Engineer: The binder covers a patch of loops, strands and a little helix, rich in acidic side chains, on an SMP-30/Gluconolactonase/LRE-like region domain-containing protein from Hymenobacter.

The target sequence is: MTKPLFCALLLSFGCDGPAAQTPAAARFASSAEASSAAPAASPTRSSPYAFNRAAATYNLPPELAEISGIALAGPDRLAGVEDESGTLYFYNLRTQRIDSTVKFGPKGDYEDVARQGDAWLILRSDGTLFRRTATETTTHATGLTAANEPEGLTYDAASGQLLVACKSEAGAGLDDTKRAVYRLNPQTYQIEPKPAYVLDVPAILAADLGQQKGKKGPKVSQFAPSAVAIQPGTGHVFVLSARGNGLVELDKQGKVVAVQTLPPKLFPQPEGLTFARNGDLFISSEAGKKDGQGLVYRFTATAALN

The starting 71-residue minibinder is: MPNLTPIQRKILDLYQQAYATPPKSPERRAIYAELEEAKEEFFSPDEPGPSVKQLRREAERTGGAEYLARR

How do they fit together?

Analyst: The structures and binding effects are all computed, with no experimental test behind them. The binder's third helix points Lys53, Arg56 and Arg57 at the target's carboxylates, while its second helix lays Tyr32 and Phe43 on the surface.

Engineer: What happens with aspartate in place of the binder's Glu37, in the second helix?

Analyst: The mutation is predicted to be tolerated, with no real change. Neither side chain keeps a steady hold on the target, which probably makes the shortening unimportant. The binder's Lys53 loses its salt bridge to the target's Asp83, but the starting design remains the best so far.

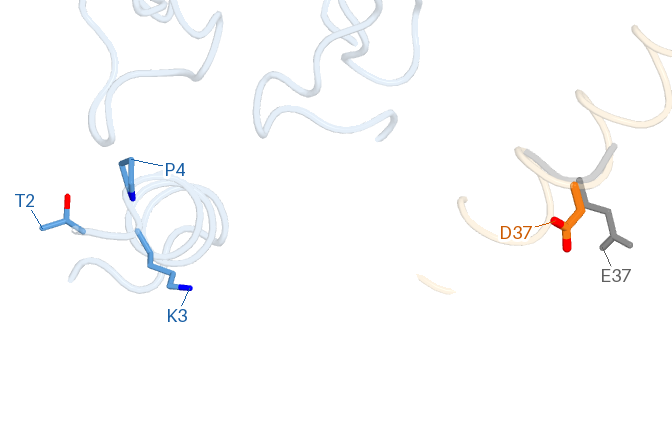
Aspartate in place of binder Glu37, near target Thr2, Lys3 and Pro4, with the old side chain gray, the new one orange and target residues blue. Only one of the repeated predictions is pictured each time, with dashes for its possible hydrogen bonds; only those that persist from model to model count as bonds in the text.

Engineer: And glutamine in place of loop residue Lys24, with arginine in place of Ser51, just before the third helix?

Analyst: That pair is predicted to be damaging and is dropped. Lys24 hydrogen-bonds to the target's Glu169 and Leu174 backbone, while Ser51 nestles against its Asp83 and Glu84, hydrogen-bonding to the former. Arginine may be too bulky there, but the variant cannot be placed reliably, and either mutation could be responsible.

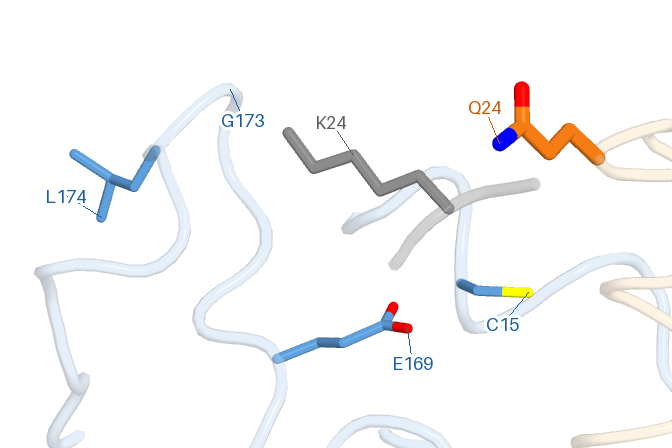
Glutamine in place of binder Lys24, overlaid on the earlier pose near target Glu169, Gly173 and Leu174.

Engineer: What about tryptophan in place of Arg57, in the third helix?

Analyst: This is predicted to be advantageous, making it the best design so far. Arginine forms salt bridges with the target's Glu271 and Glu286 and leans on Gln269. Tryptophan gives up those bridges and rests against Ala242 and Gln269, while the binder's Lys53 now packs against Glu271. The broad ring may make up for the lost charge by covering more surface.

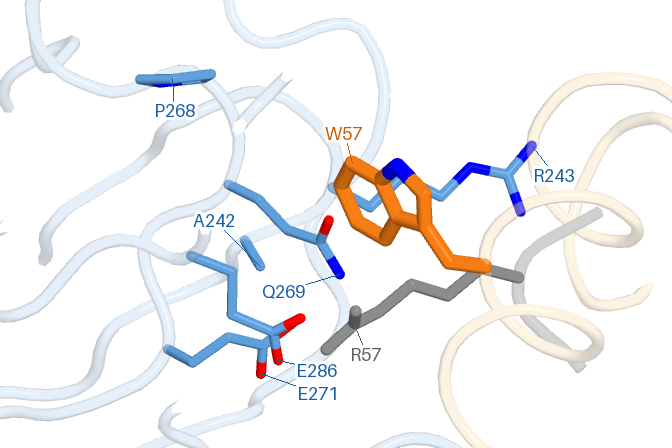
Tryptophan in place of binder Arg57, among target Ala242, Gln269, Glu271 and Glu286.

Engineer: Keeping that, how does glutamate in place of first-helix Tyr19 fare, with proline in place of loop residue Asp46?

Analyst: The prediction is severely damaging, so neither is kept. Tyr19 touches and hydrogen-bonds to the target's Glu149, and Asp46 pairs with its Lys107. Glutamate could repel Glu149, and proline cannot form a salt bridge. With no dependable model of the bound variant, both explanations remain inferences.

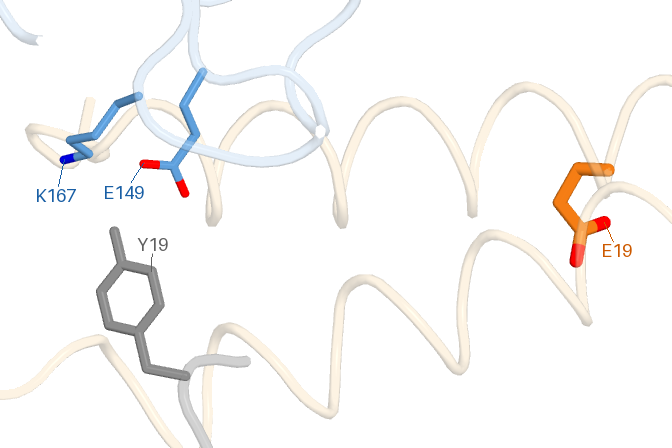
Glutamate in place of binder Tyr19, overlaid on the earlier pose beside target Glu149 and Lys167.

Engineer: Suppose the third helix has arginine in place of both Lys53 and Glu60?

Analyst: That is predicted to be highly damaging, and the variant is discarded. Lys53 lies against the target's Asp83 and bridges to Glu111 and Glu271. Glu60 pairs with its Lys167, despite sitting near Glu149. Arginine might crowd the first site or repel Lys167 at the second, though the variant's position is too uncertain to tell.

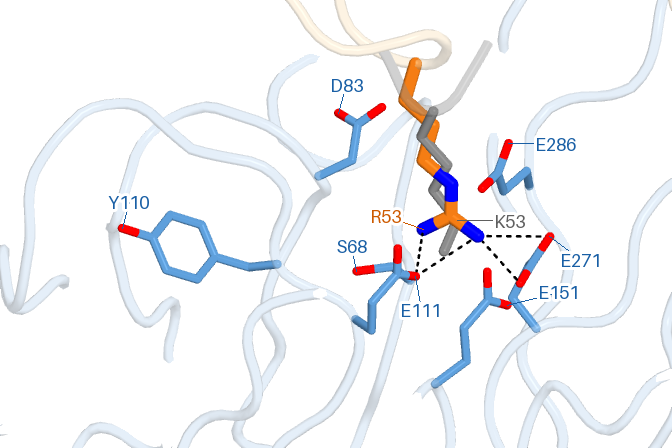
Arginine in place of binder Lys53, among target Asp83, Glu111 and Glu271.

Engineer: How about histidine in place of Tyr32 and serine in place of Trp57?

Analyst: Together they are expected to be very damaging, so both are left behind. Tyr32 covers the target's Ala146 and Ala147 and hydrogen-bonds to Glu149, while Trp57 covers Ala242 and Gln269. Smaller side chains plausibly sacrifice packing, but no trustworthy arrangement emerges, and their separate effects are unknown.

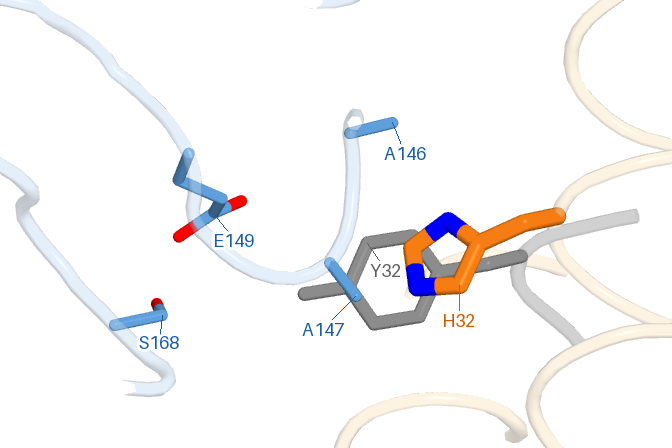
Histidine in place of binder Tyr32, near target Ala146, Ala147 and Glu149.

Engineer: What does valine in place of Gln54, in the third helix, do?

Analyst: On its own it is predicted to be damaging, and glutamine stays. Gln54 touches and hydrogen-bonds to the target's Glu66. Valine's side chain cannot make that bond and is less suited to helices. Either could matter, though the variant's placement is unresolved.

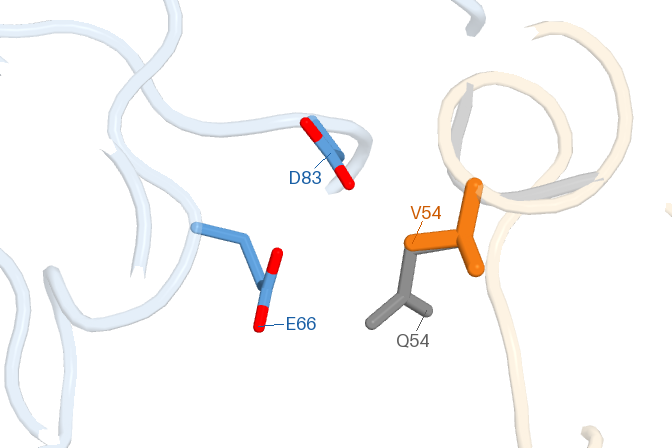
Valine in place of binder Gln54, overlaid on the earlier pose near target Glu66 and Asp83.

Engineer: And glutamine in place of the binder's own Glu66, farther along that helix?

Analyst: Tolerated, by prediction, with no gain worth keeping. Neither residue engages the target consistently, so removing this charge appears to matter little.

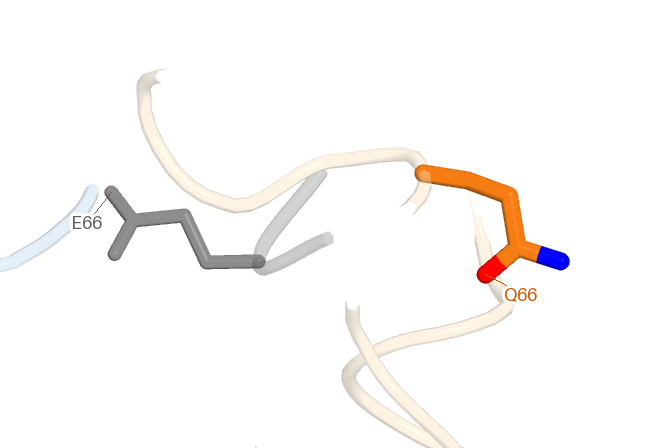
Glutamine in place of binder Glu66, with the old binder overlaid on the new pose and no target residue close enough to show.

Engineer: What comes of methionine in place of Pro23, in the loop after the first helix?

Analyst: It is predicted to be strongly advantageous and gives the best design so far. Proline touches the target's Glu169, whereas methionine reaches Ser168, Asp176 and Arg179. The binder's Lys24 now packs against Glu169, and its Glu36 against Ala146. A longer, flexible side chain seems to fit this surface more closely.

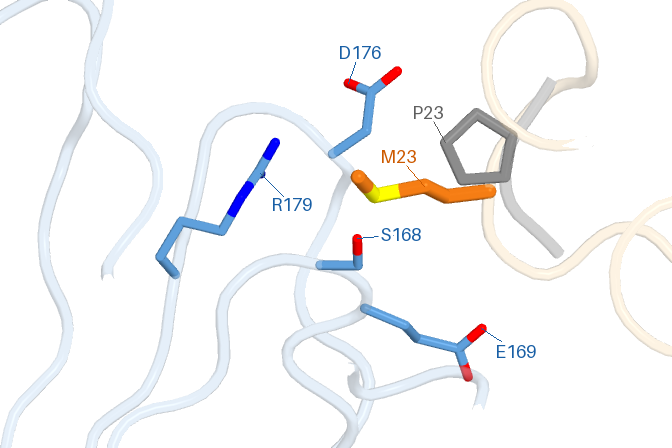
Methionine in place of binder Pro23, near target Ser168, Glu169, Asp176 and Arg179.

Engineer: On that background, what about leucine in place of first-helix Gln16 and histidine in place of second-helix Phe42?

Analyst: The combination is predicted to be advantageous and becomes the best design so far. Position 16 makes no lasting target contact either way. Phe42 only grazes the target's Glu84, while histidine hydrogen-bonds to it. The binder's Arg61 also gains contact with the target's Arg243, though its Lys53 loses a bridge to Glu286. The new hydrogen bond may help, but neither mutation can be credited alone.

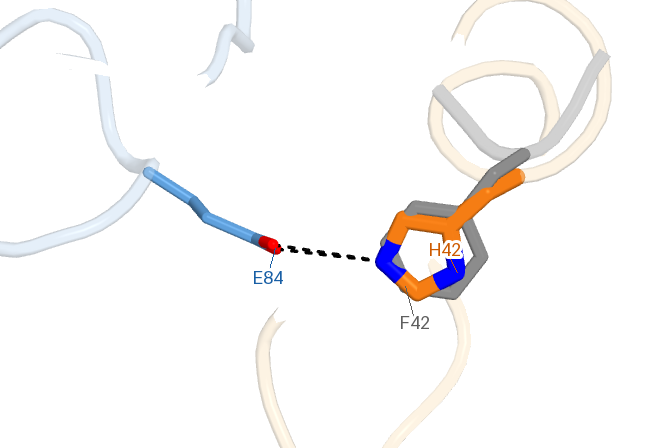
Histidine in place of binder Phe42, beside target Glu84.

Engineer: With both retained, how is tyrosine in place of Arg28, in the second helix?

Analyst: The models rate it as tolerated, without improvement, so arginine stays. A hydrogen bond to the target's Ser168 gives way to packing and a backbone hydrogen bond at Ala147. Elsewhere, the binder's Met23 gains contacts while its Lys24 and Trp57 lose some, so the exchanges may cancel.

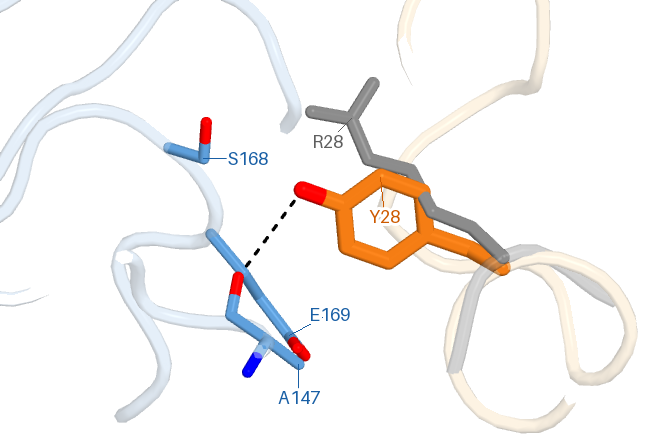
Tyrosine in place of binder Arg28, with the old binder overlaid on the new pose near target Ala147, Ser168 and Glu169.

Engineer: And lysine in place of Arg71, at the binder's C-terminus?

Analyst: Predicted binding hardly changes: the mutation is tolerated but not adopted. Arginine forms a salt bridge with the target's Asp176, while lysine finds no stable partner. That suggests this terminal bridge contributes little.

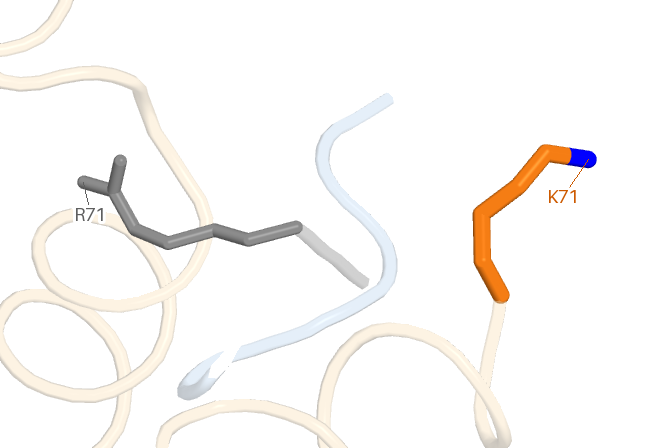
Lysine in place of binder Arg71, with the old binder overlaid on the new pose and no target residue near enough to show.

Engineer: What about lysine in place of Arg56, in the third helix?

Analyst: This too is predicted to be tolerated, leaving the best design so far unchanged. Arginine bridges to the target's Asp109, Glu111 and Glu151, and lysine keeps the glutamates. The binder shifts, its Lys39 settling against Asp109. Either positive side chain seems adequate in this acidic cluster.

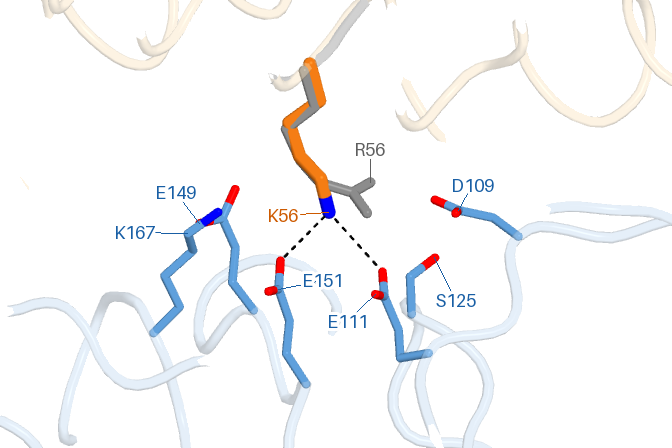
Lysine in place of binder Arg56, among target Asp109, Glu111 and Glu151.

Engineer: What happens with arginine in place of Trp57, restoring the original residue?

Analyst: The reversal is predicted to be tolerated, with no clear difference, and tryptophan is retained. Contacts with the target's Ala242 and Arg243 go, the bridges to Glu271 and Glu286 return, and the binder shifts. Tryptophan's earlier edge may depend on the surrounding sequence, though the contacts do not show why.

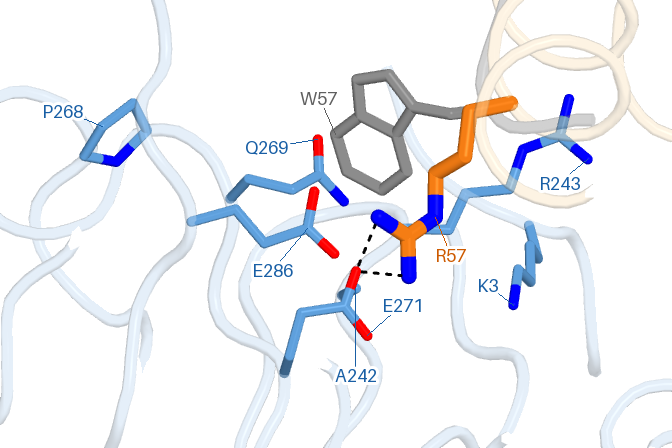
Arginine in place of binder Trp57, among target Ala242, Arg243, Gln269, Glu271 and Glu286.

Engineer: Which design comes out best overall?

Analyst: The one carrying Leu16, Met23, His42 and Trp57, with a confidently modeled interface and far better predicted binding than the start.

Its sequence is: MPNLTPIQRKILDLYLQAYATPMKSPERRAIYAELEEAKEEHFSPDEPGPSVKQLRWEAERTGGAEYLARR

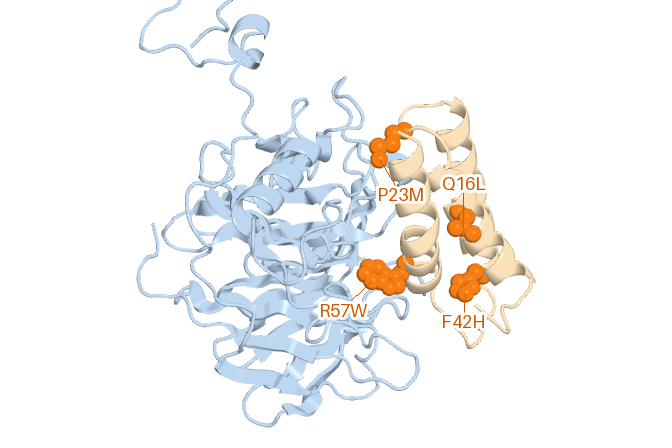
The final complex, with the target pale blue, the binder pale orange and side chains that differ from the start as orange spheres.

Engineer: So what does this target want from a binder?

Analyst: The predictions favor positive side chains facing its acidic cluster: lysine at binder position 53, and arginine or lysine at 56. Around these, they favor methionine at 23, polar glutamine at 54, and tryptophan or arginine at 57. His42 is supported only alongside Leu16. The binder's Tyr19, Tyr32 and Phe43 supply aromatic packing, while its Asp46 and Glu60 meet target lysines, although none of these is varied alone.

The models argue against valine at 54 and against the paired mutations at 24 and 51, 19 and 46, 53 and 60, and 32 and 57. Even on this acidic surface, they favor matching charge and shape locally over simply adding arginines.